# A nanobody against the helical face of a DUF982 protein

The starting design is a 118-residue nanobody that sits sideways against a DUF982 domain-containing protein from Mesorhizobium, using its framework as well as its loops.

Target sequence: MKTDVSFDRPVSVALGPSKNVLVNVASANQAAEVLFTKWPNRRGPRHLEARKMVMAALEDLSQSAAARKAFVEAAEEADILVDAGDQ

Starting nanobody: EVQLQESGGGLVQAGGSLRLSCAASGSTLSDYEVGWYRQAPGKQREVVAVIFSDGTTLYVDSVKGRFTISRDNAKNTVYLQMNSLKPEDTAVYYCNVHDEREPPDLEWGKGTLVTVSS

Modelled complex:
């Protein structure tokens, strides 16, 4: 019974008022929690795209690569990306 | 200042239905992204369903096919129709808005309690 889709590689972001809480985001559910309820006030079109892509992934339980890519781009836009897991 | 008010919660037996309302005052909802969220006891708040500004609706898998988010612009209200309710749907339900150009700070309302008994 599956209610989530995993990312190939986790994405690390810095949250909290001082960017001092490192959070390792490894799934669409974890990305949604961060995007919808914990995101900083630095939001833009990439945040919108990430919300759409992550919701789509949760709806079909698929498309984890697209959701991950959109999440990374939103984190870059918000200046909270720590590690995209590429290296 | 936009204020949102959730209503429509209550106690219902498993298999039953409820319709939640998210009514706005002070501004119109017609072009906003509106989301429904829920928080069960001891758990983090989670997104349930979203209606985007372009009219696209998306649901998390656990509610897809059972819940329907909709918008009534004439009443300045967004609804969550919840059918085939399960005890696992028991939570306080919240609505909130996102503006694509200016993100709102997350000021959560009091929510509306949905209790689904077995």
């Amino acid at each position: 019974m599956k209610t989530d889709v995993s990312f190939d590689r986790p994405v690390s972001v810095a949250l909290g008022p001082s960017k001092n809480v490192l959070v390792n985001v490894a799934s669409a559910n974890q990305a949604a929690e961060v995007l919808f309820t914990k995101w900083p006030n630095r939001r833009g079109p990439r945040h919108l795209e990430a919300r759409k892509m992550v919701m789509a992934a949760l709806e079909d339980l698929s498309q984890s690569a697209a959701a991950r890519k959109a999440f990374v781009e939103a984190a870059e836009e918000a200046d909270i990306l720590v590690d995209a897991g590429d290296q | 200042e936009v204020q949102l008010q959730e209503s429509g919660g209550g106690l219902v037996q498993a298999g039953g239905s409820l319709r939640l309302s998210c009514a706005a005052s002070g501004s119109t909802l017609s072009d906003y992204e509106v989301g429904w969220y829920r928080q069960a006891p001891g758990k983090q708040r989670e997104v349930v369903a979203v209606i985007f500004s372009d009219g696209t609706t998306l649901y998390v898998d656990s509610v897809k096919g059972r819940f329907t988010i909709s918008r009534d612009n004439a009443k300045n209200t967004v609804y969550l129709q919840m059918n085939s309710l399960k005890p696992e749907d028991t939570a306080v339900y919240y609505c909130n808005v996102h503006d694509e150009r200016e993100p709102p700070d997350l000021e959560w309302g009091k929510g509306t309690l949905v209790t689904v008994s077995s």

All structures and effects here come from a prediction model, and real binding could differ. Numbering runs sequentially along each chain, without an antibody scheme.

Binder Y37, V47 and V50 gather around target F36, while binder F52 lies against target L48, R51 and K52. Binder E33 and D54 form salt bridges with target R51 and K52, respectively. The binder stretch from L58 to K64 follows the target from M55 to L61, and binder L106 and W108 rest on target T37.

Each mutant is compared with the parent sequence, meaning the best design up to that point.

## CDR3 and the target's R43 loop

The first mutant changes S to A at position 53, H to F at 98, P to L at 103 and P to V at 104. Binder S53 in CDR2 has no lasting contact. In CDR3, H98 grazes target F36 and R43, P103 grazes N41, and P104 grazes R43. The modelled interaction gets stronger, and this becomes the parent sequence.

Binder F98 now lies against target R51. L103 covers target R43 and G44 and makes a backbone hydrogen bond to R43, which also gains a salt bridge from binder D105. A53 and V104 add little directly. Replacing the prolines may let CDR3 settle onto the target loop, though no single substitution can take the credit.

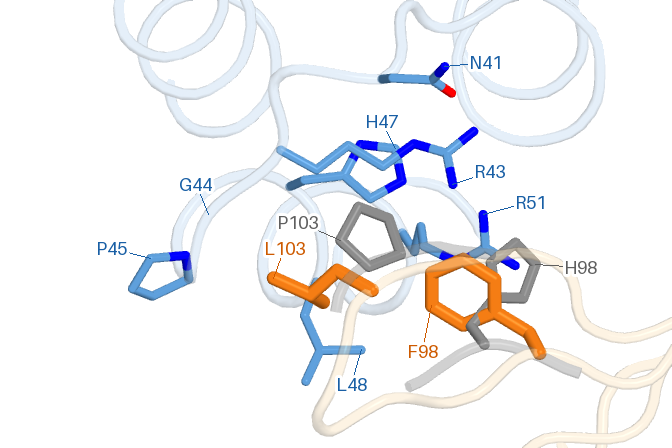
H to F at 98 and P to L at 103 near target R43, G44 and R51, with old side chains gray, new ones orange and target residues blue. Here and below, any dashes link polar atoms that lie close in one sampled model; some don't hold up in repeat predictions, and the text doesn't count them.

Next come E to Y at position 33, Y to F at 59, F to W at 98 and L to F at 103. Binder E33 and F98 both engage target R51, Y59 makes a backbone hydrogen bond to target E59, and L103 holds the R43 loop. These substitutions are predicted to weaken binding greatly, so the parent stays. The model cannot place the mutant reliably. Losing the charge partner of R51 while enlarging its neighbors is one possible cause.

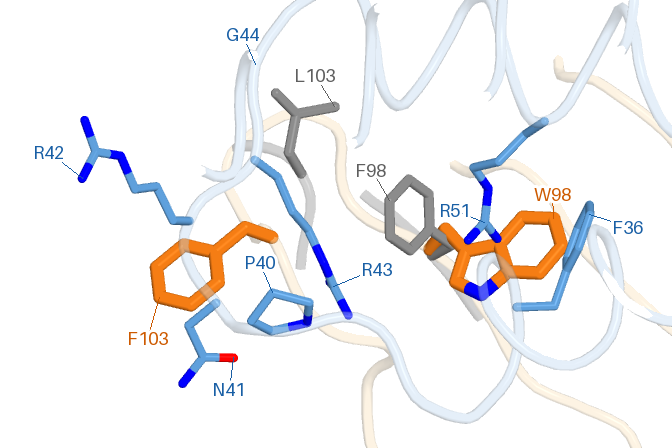
L to F at 103 and F to W at 98, overlaid on the parent's pose near target F36, R43 and R51.

## CDR2 and the helix carrying M55 and E59

A single substitution, L to R at position 58, replaces a CDR2 side chain that touches target M55, A56 and E59. It is predicted to strengthen binding and is carried forward. Binder R58 keeps the M55 and A56 contacts and forms a salt bridge with E59, although binder V47 and V50 lose touch with M55. Arginine probably helps here because its flexible stem can follow the helix while its tip meets the acid.

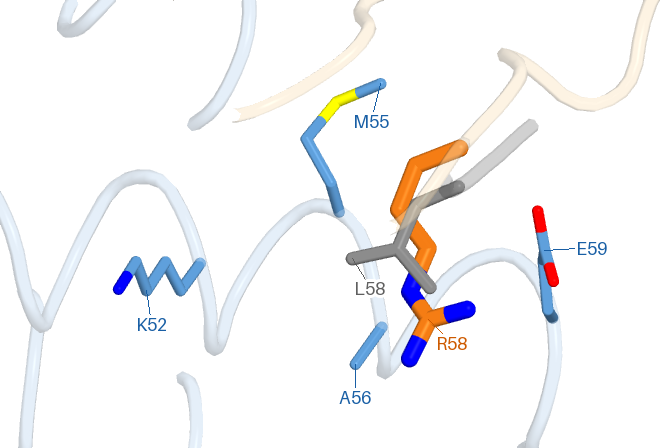
L to R at 58 beside target M55, A56 and E59.

R to Y at position 58 then puts a ring in place of that stem and salt bridge. The modelled interaction gets much weaker, with no dependable placement, and R58 stays. Charge loss alone is a poor explanation, since leucine was tolerated. More likely, a broad, rigid ring fits badly against this helix.

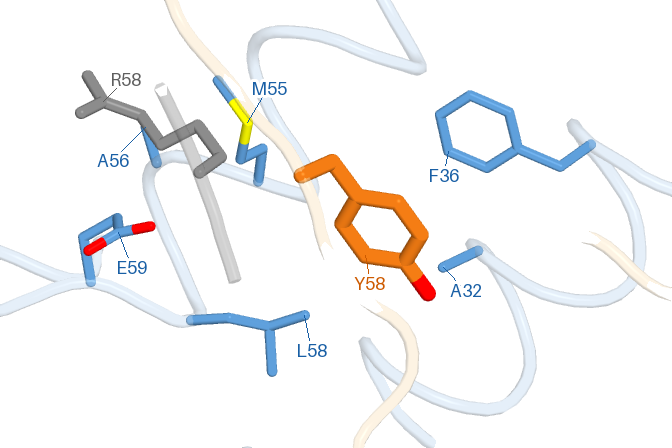
R to Y at 58 near target F36, M55, A56 and E59.

Another mutant combines R to W at position 58, Y to Q at 59, E to D at 100 and L to Y at 103. Binder R58 and Y59 engage target E59, E100 in CDR3 rests against target L48, and L103 covers R43 and G44. Predicted binding weakens sharply, and the mutant is dropped. Its position is unresolved. Tryptophan at 58 is a suspect, given the tyrosine result, but the other substitutions may contribute.

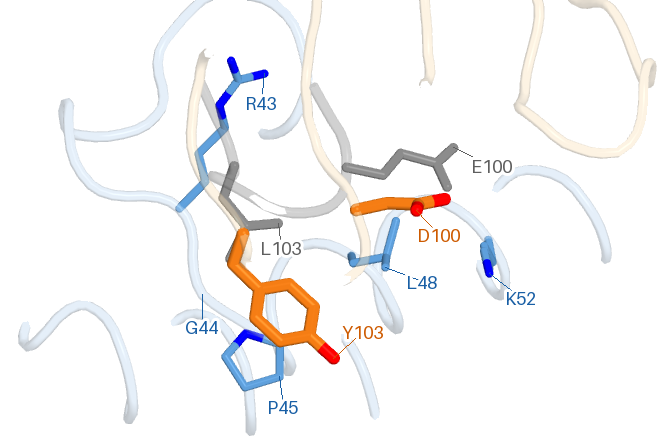
L to Y at 103 and E to D at 100 near target R43, P45, L48 and K52.

## The CDR3 tip and the flanking loops

L to I at position 103 reshapes the side chain over target R43 and G44. The modelled interaction is essentially unchanged, so leucine stays. Binder I103 loses the backbone hydrogen bond but also reaches target H47 and L48. The broader contact may offset the lost bond.

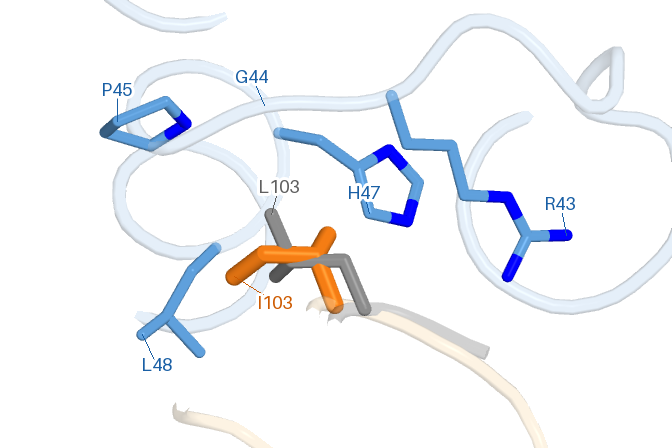
L to I at 103 among target R43, G44, H47 and L48.

Now take Y to R at position 59, F to I at 98, L to E at 103 and D to E at 105. Binder Y59 bonds to target E59, F98 contacts R51, and L103 and D105 hold R43. Together they are predicted to weaken binding severely, and none is kept.

The nanobody shifts. Binder R59 forms a salt bridge with target E59, but binder R58 loses its own. I98 touches target F36 and R51, while E103 and E105 make no lasting contact. Release of the R43 loop may explain the result: an acid near an arginine helps little unless the geometry lets them pair.

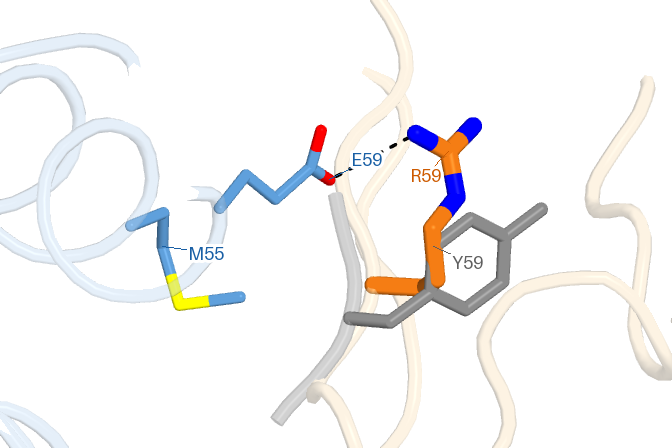
Y to R at 59 beside target M55 and E59.

T to S at position 28 trims a CDR1 residue with no regular target contact. Predicted binding stays about the same, and the parent is retained. Serine makes no contact either, so the missing methyl group probably lies outside the interface.

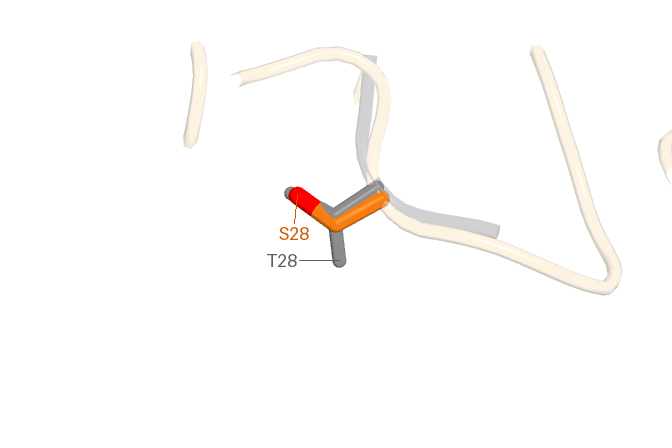
T to S at 28, with no target residue near enough to draw.

## Around target F36, L48 and R51

This mutant carries F to L at position 52, E to M at 100 and L to W at 103. Binder F52 lies along target R51 and K52, E100 meets L48, and L103 covers the R43 loop. The modelled interaction gets far weaker, and the parent stands. No trustworthy arrangement emerges. Leucine may cover the long stems of R51 and K52 less well than a flat ring, or tryptophan may crowd the loop.

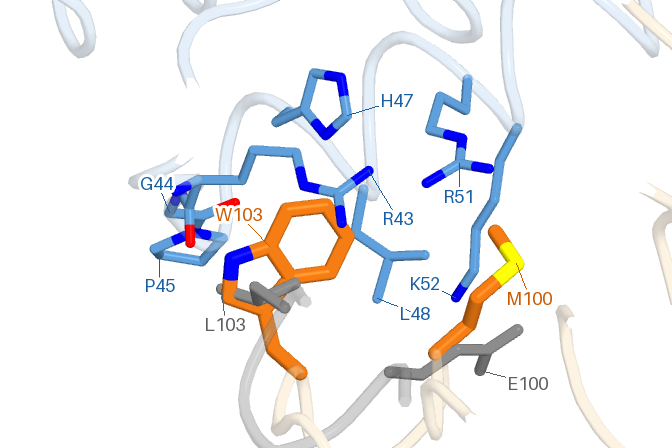
L to W at 103 and E to M at 100 near target R43, L48, R51 and K52.

The next set is E to I at position 33, R to K at 58, Y to P at 59 and F to Y at 98. Binder E33 and F98 flank target R51, while R58 and Y59 hold target E59. Binding is predicted to weaken greatly, so these are discarded. The model finds no convincing fit. Isoleucine cannot pair with R51, and proline lacks a backbone NH and may distort the strand, so either could be responsible.

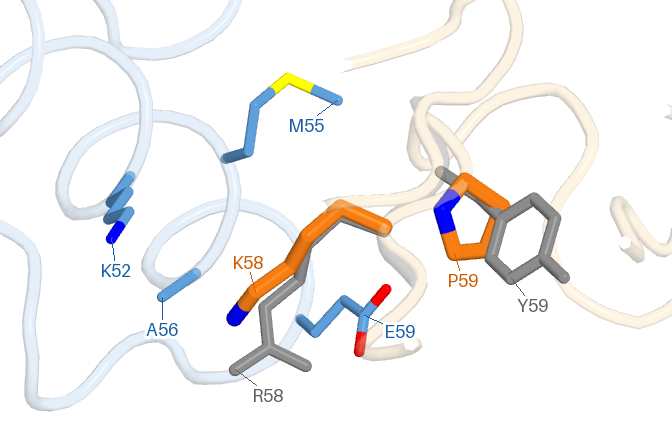
R to K at 58 and Y to P at 59, overlaid on the parent's pose near target M55, A56 and E59.

V to Q at position 50 comes with R to Q at 58 and L to V at 103. The old binder residues touch target F36, the M55 helix and the R43 loop, respectively. Again the modelled interaction gets much weaker, leaving the parent in place. The placement is uncertain, but a polar amide beside the nonpolar F36 ring is a plausible liability.

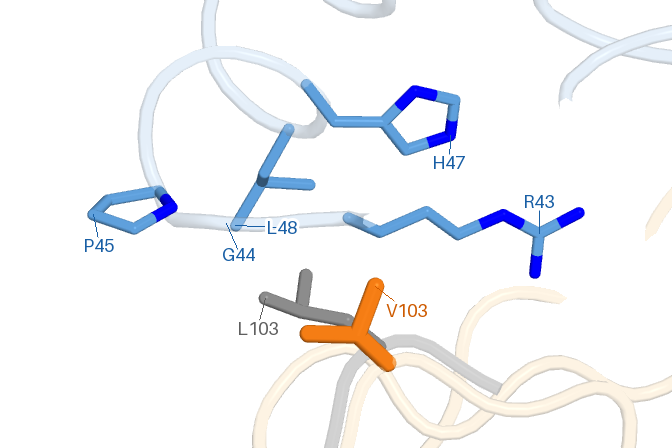
L to V at 103, overlaid on the parent's pose near target R43, G44 and L48.

Then come V to I at position 50, T to I at 57, F to A at 98 and L to Y at 103. Binder V50 contacts target F36, T57 brushes E59, F98 meets R51, and L103 holds R43 and G44. This is predicted to weaken binding and is not adopted.

Binder I50 and I57 preserve the old contacts, and Y103 keeps the hydrogen bond while extending to target P45. A98, however, loses R51. That loss is the likeliest cause, although it is not tested alone.

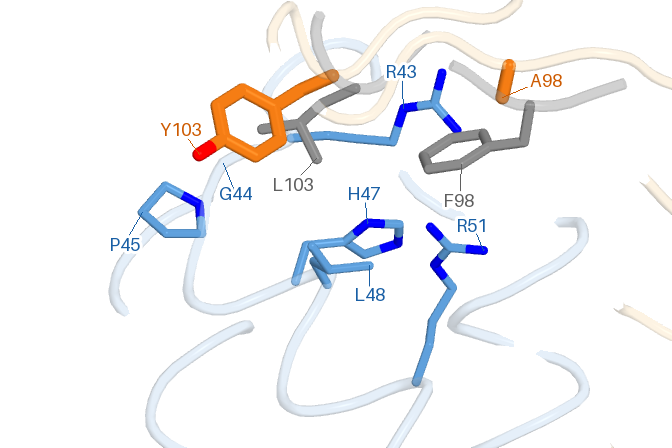
L to Y at 103 and F to A at 98 near target R43, P45 and R51.

## The CDR2 edge and the CDR3 contacts

Consider L to I at position 29, D to G at 54 and R to G at 58. Binder L29 in CDR1 has no lasting contact, D54 by now only grazes target K52, and R58 touches M55 and A56 and pairs with E59. The modelled interaction gets stronger, making this the new parent sequence.

Binder I29 and G54 sit clear of the target, and G58 only skims M55. Binder Y59 loses its hydrogen bond, but binder D61 gains one to target N29, and binder K64 gains one to the backbone of target L58. Removing side chains may let the framework settle differently, though the contacts do not say which substitution matters. The salt bridge at 58 is evidently dispensable.

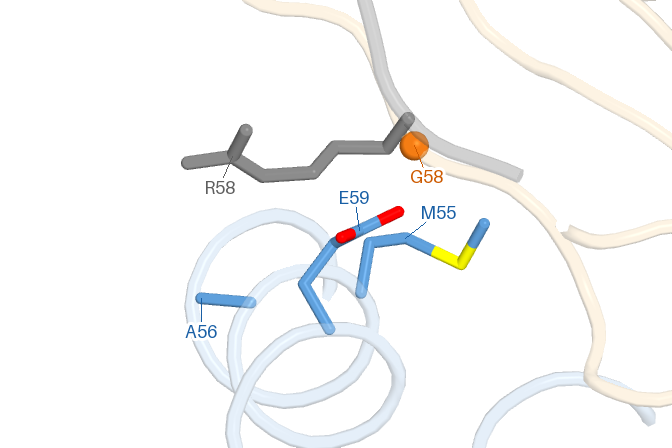
R to G at 58 beside target M55, A56 and E59.

On this parent, Y to F at position 59 joins F to R at 98 and E to V at 100. Binder Y59 lightly touches target M55, L58 and E59, while F98 and E100 contact R51 and L48. Predicted binding weakens greatly, and the mutant is set aside.

The nanobody docks differently. Binder F59 makes backbone hydrogen bonds with target N20 and L22, R98 bonds to the V82 backbone and pairs with D83, and V100 makes no lasting contact. Repulsion between binder R98 and target R51 may disfavor the original site.

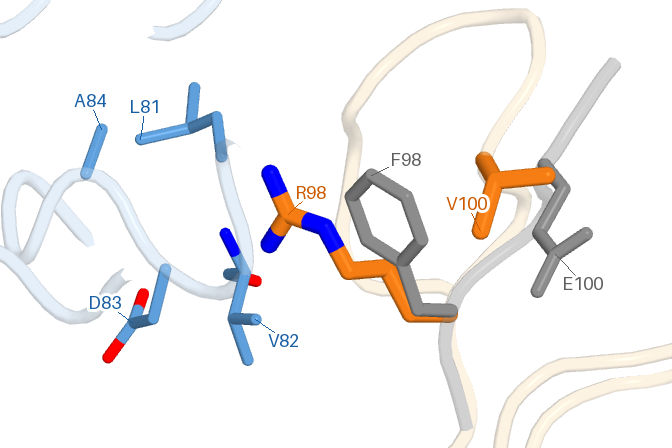
F to R at 98 and E to V at 100 near target V82 and D83, with the parent overlaid on the mutant's pose.

Another combination is Y to W at position 59, E to F at 100, V to D at 104 and D to W at 105. Binder Y59 skims the M55 helix, E100 meets target L48, V104 grazes R43, and D105 pairs with R43. The modelled interaction gets far weaker, so the parent remains. The model settles on no clear complex. An acid at 104 may not replace the one at 105, and the large rings may crowd the site.

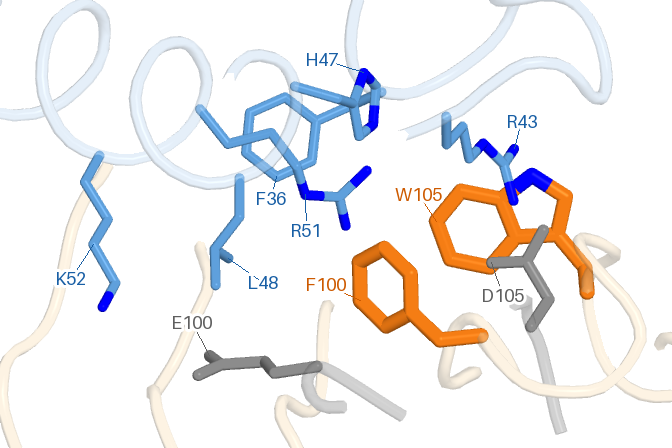
E to F at 100 and D to W at 105, overlaid on the parent's pose near target R43, L48 and R51.

G to L at position 58 is paired with L to W at 103 and D to T at 105. Binder G58 just reaches target M55, while L103 and D105 hold the R43 loop. These substitutions are predicted to weaken binding sharply and are rejected. No reliable placement results. Leucine at 58 was tolerated earlier, so disruption around target R43 seems the likelier cause.

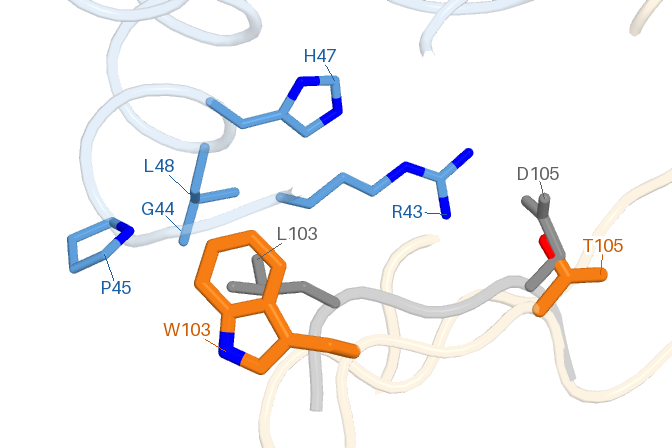
L to W at 103 and D to T at 105, overlaid on the parent's pose near target R43, G44 and H47.

## The resulting interface

The best design overall carries I29, A53, G54, G58, F98, L103 and V104. It is predicted to bind much more strongly than the start, with a confidently modelled interface.

Best design: EVQLQESGGGLVQAGGSLRLSCAASGSTISDYEVGWYRQAPGKQREVVAVIFAGGTTGYVDSVKGRFTISRDNAKNTVYLQMNSLKPEDTAVYYCNVFDERELVDLEWGKGTLVTVSS

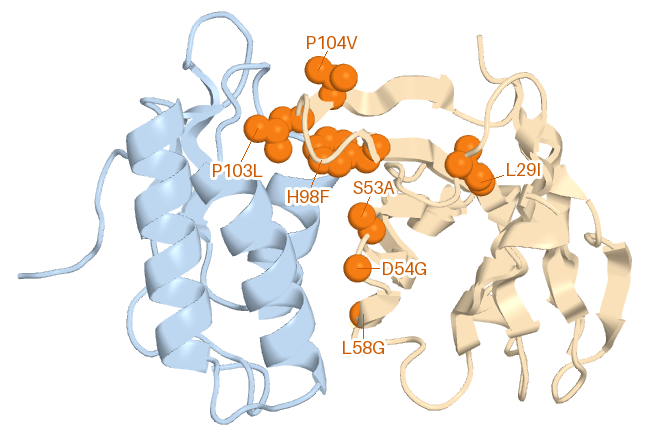
The whole complex, with the target pale blue, the binder pale orange and side chains that differ from the start as orange spheres.

The predictions favor a nonpolar core around target F36, supplied by binder Y37, V47, V50 and F52. Target R51 is best served by an acid at binder position 33 and phenylalanine at 52 and 98, with binder E100 resting on nearby target L48. The R43 loop suits leucine or isoleucine at binder 103 and aspartate at 105. At the edges, binder Q44, D61 and K64 hydrogen bond to target K38, N29 and the L58 backbone, respectively.

Binder position 58 accepts flexible arginine or, as in the best design, glycine, but the predictions disfavor an aromatic ring there. They also argue against removing the acids at binder 33 and 105, putting a polar group at 50, or placing a tiny or positive side chain at 98. Those warnings are less certain, because each comes from mutants with several substitutions.